Q: The target is ribosomal silencing factor RsfS from Mariprofundus erugo: MAKDQEILEELTTAVVEALEDKKATDLLVIDVRGRCDFTDRFVLASGRSDRQLKALAQSVSEVAHRYTLPAKIEGLDAAEWLLIDLGDLVVHLFLPEVRESFQLERLWAAPAGAKSAL

The starting nanobody, numbered sequentially rather than by an antibody scheme, is: EVQLVESGGGLVQAGGSLRLSCAASGRTSSINVIGWFRQAPGKERTFVARIRSSDGDTYYADSVKGRFTISRDNAKNTVYLQMNSLKPEDTAIYYCAALTFRRGRLPLLYWGQGTQVTVSS

Modelled complex:
Amino acid sequence: MAKDQEILEELTTAVVEALEDKKATDLLVIDVRGRCDFTDRFVLASGRSDRQLKALAQSVSEVAHRYTLPAKIEGLDAAEWLLIDLGDLVVHLFLPEVRESFQLERLWAAPAGAKSAL
Amino acid sequence: EVQLVESGGGLVQAGGSLRLSCAASGRTSSINVIGWFRQAPGKERTFVARIRSSDGDTYYADSVKGRFTISRDNAKNTVYLQMNSLKPEDTAIYYCAALTFRRGRLPLLYWGQGTQVTVSS
């Protein structure tokens, strides 16, 4: 239990650092335990273009490989919203316009899950 | 796919009450969150309230806390918004929205067509 949480924190940190290195914006980490039945955590980030979203997703995939995790990427055709499923962590990458129109944070993020400093 | 149909809108005097309904059909088992947004004339659509299917958690915009209550009827796949102590600033088109989650798939956000609420002073 404590070891599994420690590994998730390390994976989350590595993912966030990879996204920051590739200049992602508006990063947000959300604890979804008890609110989503197939994962523990979301990481949200924005990229300026479909090309940047793909580069961000590739960087996340490289992190996943370091942790011996499969990295299934959804959304590559339109490349407006990419989802990378790492099991206990799911990464969401958006164009800013798409992120704003879907308002995922408002519908999904409860105050308890989003109380930490932005 | 999910379809959402709102009902219950209308004209009401300030201080009055209305109850909005949002009936969901289709692949409703994938709905993780369902809730309400509203759009006043010339304004952007803003969040009102939502209820999460997994734990029943509710969350309200500050402007409606204490006056509006969101609830769910599991048997009918219907979500309600009880609106009490209505004010003219609550005048808007009210939209039901449902967020669906499935493992390994992009979340999808479904919208109803909206129902008009007009609060006269």

A: All structures and binding outcomes here are computed predictions, unconfirmed by measurement.

Q: Is it correct that D55W+P107L, in the binder's CDR2 and CDR3, outperforms the start?

A: The start has no reliable pose, so its contacts are unknown. This design is predicted to underperform it, for no identifiable reason.

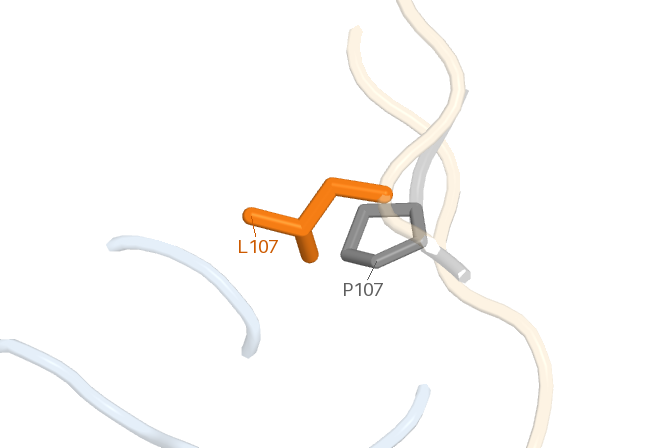
P107L, with the old binder overlaid on the new pose and no target residue near enough to draw (old side chains are gray, new ones orange, and target residues, where shown, blue). Each close-up shows one of several predicted models, with close polar atoms joined by dashes; the description keeps to bonds found in a majority of the models.

Q: Would N32V+S54N+D55R, in CDR1 and CDR2, make binding worse or better?

A: Worse, by prediction. Neither pose is dependable enough to say why.

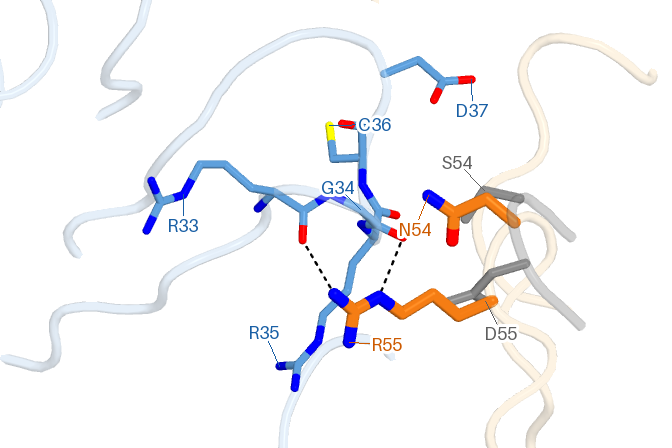
S54N+D55R with target R33 through D37.

Q: Is V33I+L106F, in CDR1 and CDR3, likely to hurt?

A: Yes, it is expected to. Both side chains grow, but their contacts are unresolved.

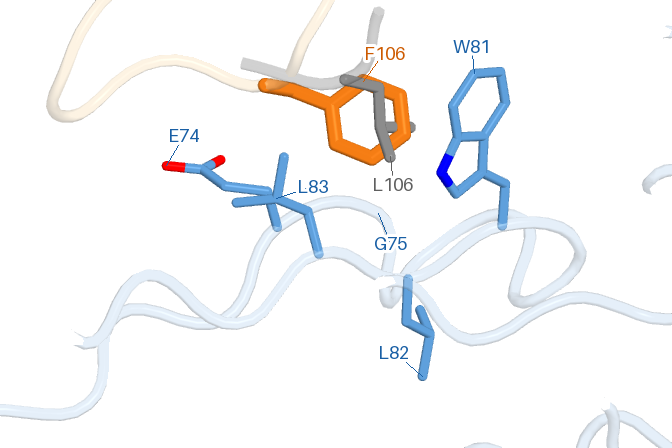
L106F with target E74, W81 and L83.

Q: What is the predicted consequence of F101M in CDR3?

A: None. It fares about the same, still without a settled pose.

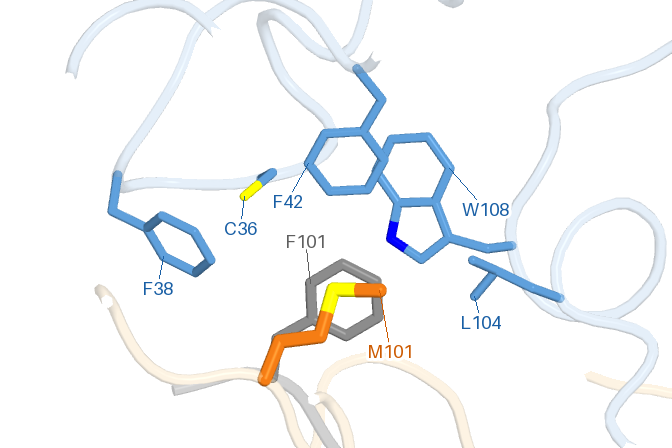
F101M with target F38, F42, L104 and W108.

Q: Up, down or flat: modelled binding after R103Y in CDR3?

A: Down, with no trustworthy contacts to explain it. The start remains the current lead.

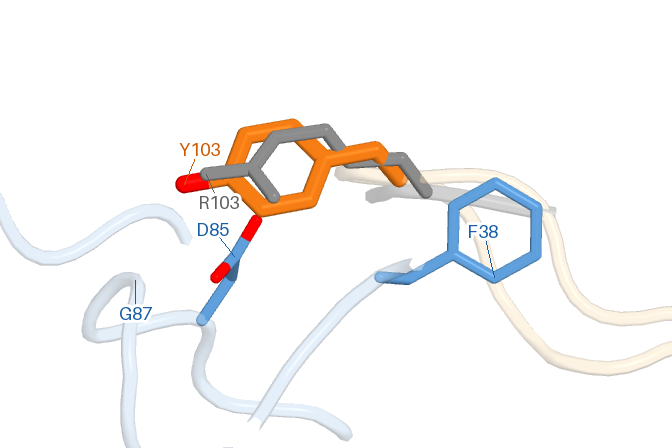
R103Y with target F38, D85 and G87.

Q: Does S54A+L109F, in CDR2 and CDR3, outperform the current lead?

A: It is predicted to, and becomes the current lead. A defined pose emerges, with binder A54 against target R35 and binder F109 against target W81, F102 and L107. The ring plausibly suits that hydrophobic patch, though this design cannot separate the two changes.

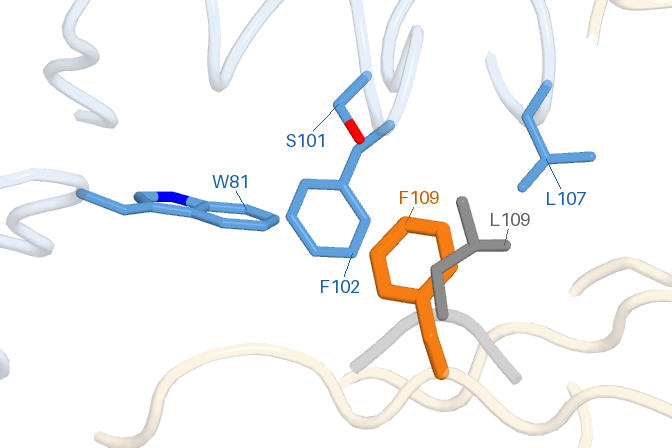
L109F with target W81, F102 and L107.

Q: Would N32F+R102M+R103F be better or worse?

A: Binder N32 rests on target W108, and R102 grazes target F38. Binder R103 lies against target F38, hydrogen-bonds to its backbone and forms a salt bridge with target D85. The prediction is far worse, and the pose becomes uncertain. Three hydrophobic replacements may fit poorly, but none can be singled out.

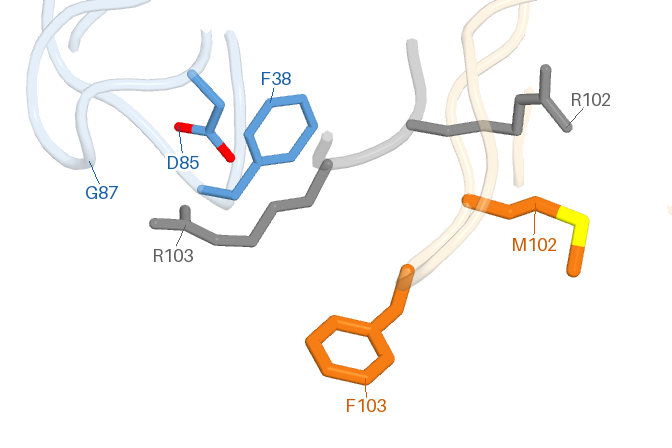
R102M+R103F, overlaid on the earlier pose, with target F38, D85 and G87.

Q: Is D55E+F101M likely to hurt?

A: Binder D55 brushes target R35, while F101 contacts target F38, F42, L104 and W108. The pair is predicted to help, and is kept. E55 skims target G34 and R35, and M101 retains all those partners except L104. Binder R52, A54 and Y59 each lose a contact, so the contacts do not explain the gain.

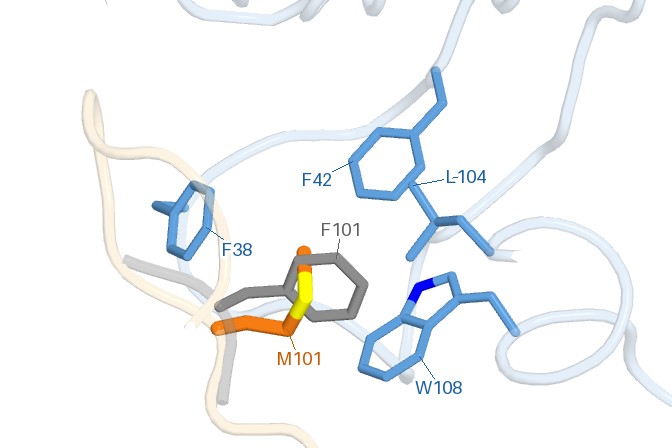
F101M with target F38, F42, L104 and W108.

Q: What is the consequence of R52Y+R105E?

A: Binder R52, in CDR2, presses against the like-charged target R35, and R105, in CDR3, grazes target E74 and L83. A decline is predicted. Y52 contacts target R35 and W108 and hydrogen-bonds to the latter's backbone, while E105 just reaches target L83. The pose shifts, costing binder F47 and Y59 their contacts with target R106, and binder R50 its hydrogen bond to target A109. Those losses may outweigh the gains.

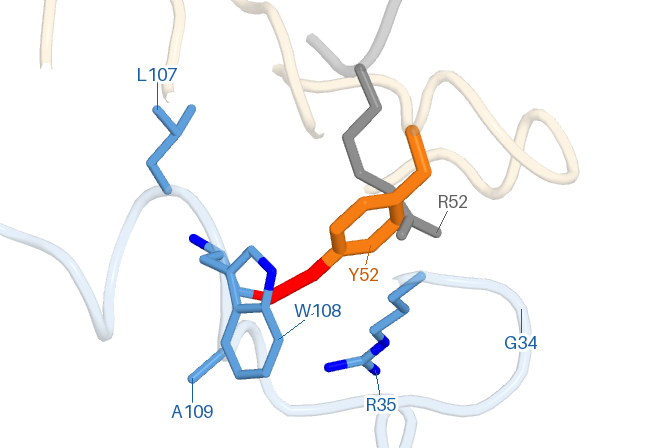
R52Y with target R35, L107 and W108.

Q: Up, down or flat after M101V+R105P+P107Y?

A: Binder M101 contacts target F38, F42 and W108, R105 brushes target E74 and L83, and P107 rests on target W81 and H92. Predicted binding goes sharply down, and no reliable pose remains. Removing one proline and adding another could reshape CDR3, though any of the three changes might be responsible.

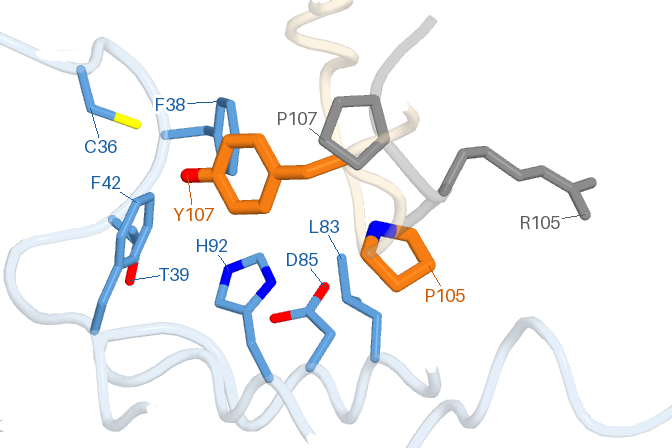
R105P+P107Y with target F38, L83, D85 and H92.

Q: Is it correct that N32D outperforms the current lead?

A: Binder N32 sits against target W108. Yes, the design does better in the predictions and is carried forward. D32 keeps that contact, binder Y59 regains target P111, and binder E44 approaches the like-charged target E100. These mixed differences offer no clear explanation.

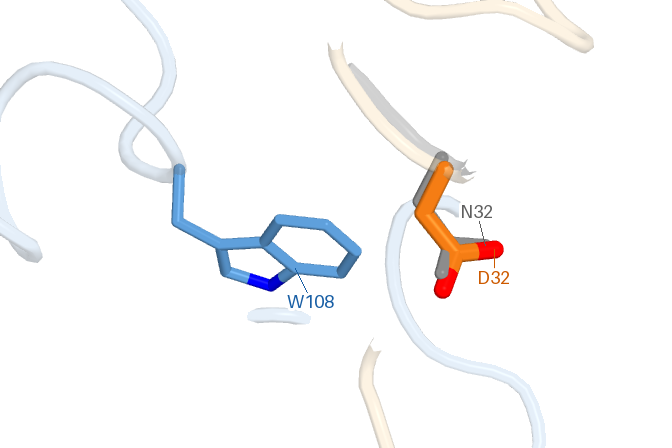
N32D with target W108.

Q: Would R103W make binding worse or better?

A: Binder R103 currently contacts target F38 and hydrogen-bonds to its backbone. The computed result is far worse, with no dependable pose. Tryptophan may be too bulky for this spot.

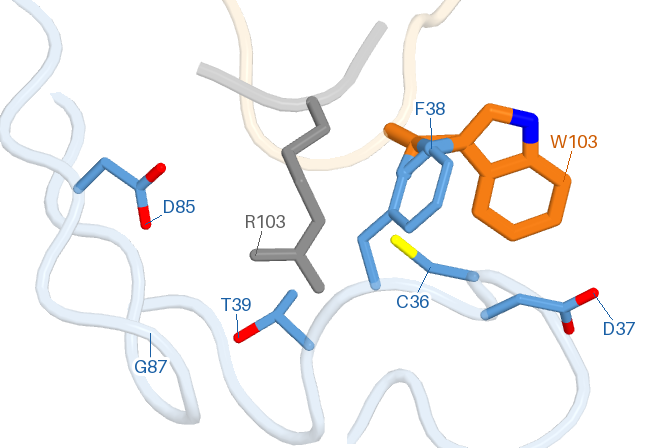
R103W with target F38, D85 and G87.

Q: Is R52Q+E55D+T100V likely to hurt?

A: Binder R52 still presses on target R35, E55 skims target G34 and R35, and T100, in CDR3, has no consistent partner. The set is predicted to help, and becomes the current lead. Q52 contacts target R35 and W108 and hydrogen-bonds to the backbone of target L107. Binder D55 and D57 both form salt bridges with R35, while V100 remains without steady contact. Better charge matching around R35 is a likely reason, although binder R50 now sits near it and no change is isolated.

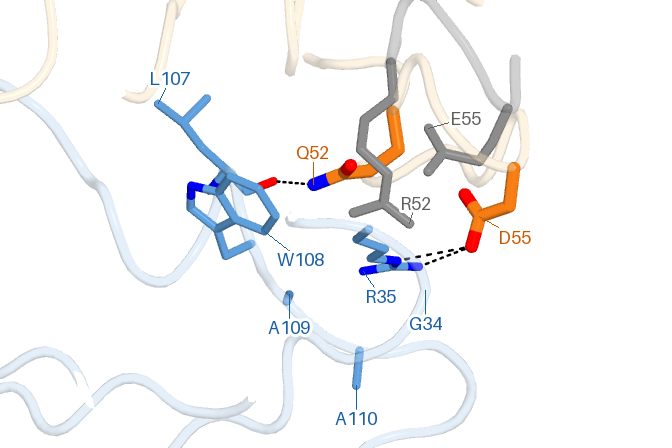
R52Q+E55D with target R35, L107 and W108.

Q: What is the consequence of F109L?

A: Binder F109 lies against target W81, F102 and L107. A large decline is predicted. Leucine keeps F102 and L107 but misses W81, and binder F47, D57 and Y59 also lose contacts. The larger aromatic side chain seems needed to span this patch.

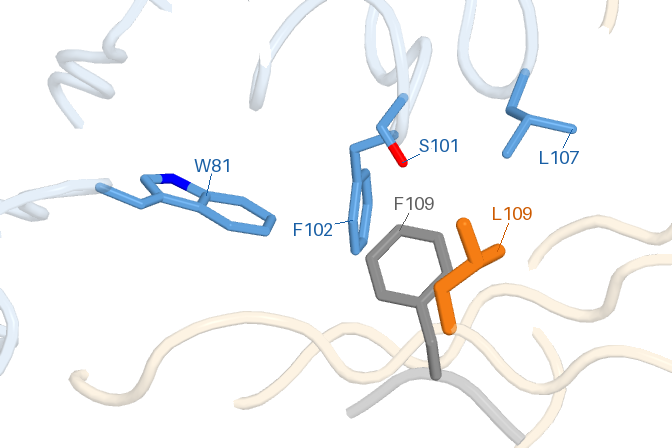
F109L with target W81, F102 and L107.

Q: Up, down or flat after R103Y on the current lead?

A: Binder R103 has its contact and backbone hydrogen bond with target F38, plus the salt bridge to target D85. Modelled binding goes down. Tyrosine only rests on F38, so lost polar contacts or the ring's bulk could be responsible.

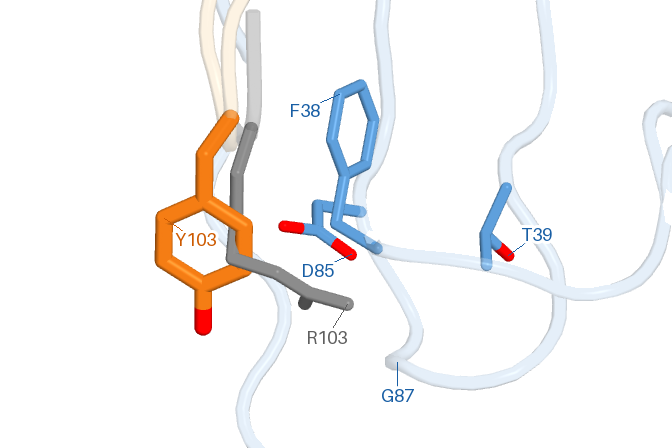
R103Y with target F38, T39, D85 and G87.

Q: Does R103T, replacing that same arginine, outperform the current lead?

A: No, predicted performance is on par, and arginine stays. Threonine also keeps only the packing against target F38. The polar contacts therefore look dispensable, making bulk the likelier problem with tyrosine and tryptophan.

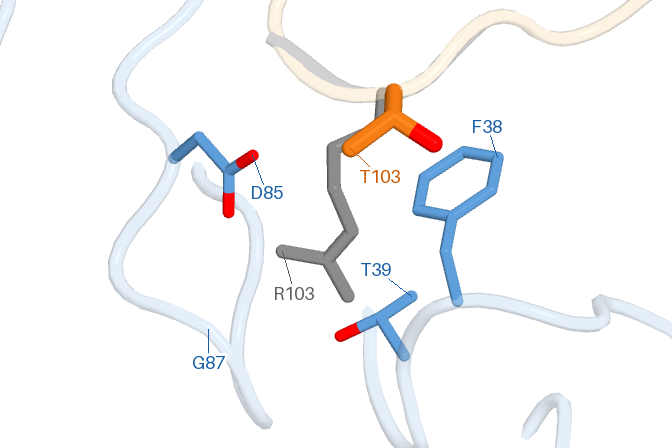
R103T with target F38, T39, D85 and G87.

Q: Would R105D be better or worse?

A: Binder R105 lightly touches target E74 and L83. The prediction is worse. Aspartate puts a negative charge near E74, suggesting repulsion. Binder R103 also loses its salt bridge to target D85, though R103T suggests that matters less.

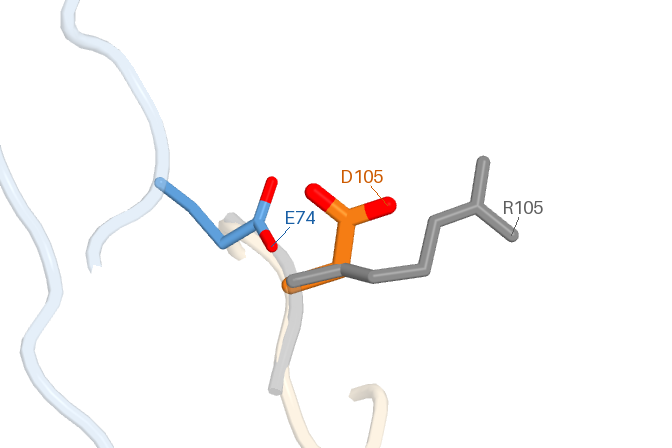
R105D with target E74.

Q: Is L99M, in CDR3, likely to hurt?

A: Binder L99 contacts target W108. The change is expected to help, and is kept. Methionine reaches target L104 and L107 as well as W108, probably because its longer, flexible chain fills this hydrophobic surface better.

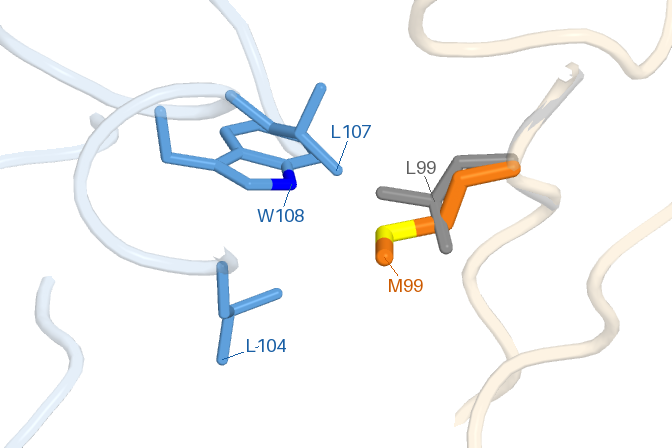
L99M with target L104, L107 and W108.

Q: Which design is best overall?

A: The one carrying N32D+R52Q+S54A+L99M+T100V+F101M+L109F, with position 55 back to aspartate. It has a confidently modelled interface and is predicted to bind far better than the start: EVQLVESGGGLVQAGGSLRLSCAASGRTSSIDVIGWFRQAPGKERTFVARIQSADGDTYYADSVKGRFTISRDNAKNTVYLQMNSLKPEDTAIYYCAAMVMRRGRLPLFYWGQGTQVTVSS

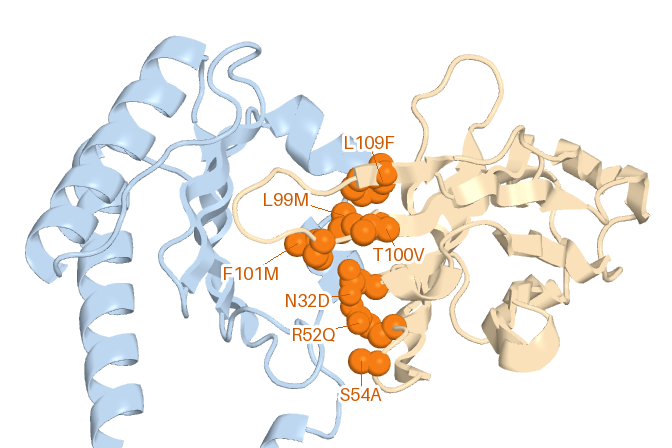
The final complex, with the target pale blue, the binder pale orange and side chains that differ from the start as orange spheres.

Q: What does this target want from a binder?

A: The predictions favor hydrophobic coverage from CDR3: phenylalanine at 109 across target W81, F102 and L107, and methionine at 99 against target L104, L107 and W108. Methionine at 101 fits against target F38, F42 and W108, without a demonstrated benefit of its own. In CDR1, aspartate is preferred to asparagine at 32.

Around target R35, they favor a combination of neutral glutamine at binder 52 and acidic residues at 55 and 57. Binder 103, beside target F38, accepts arginine or threonine.

They argue against aromatic rings at binder 103, leucine at 109 and negative charge at 105, near target E74. More tentatively, they favor leaving the CDR3 proline at 107, against target W81.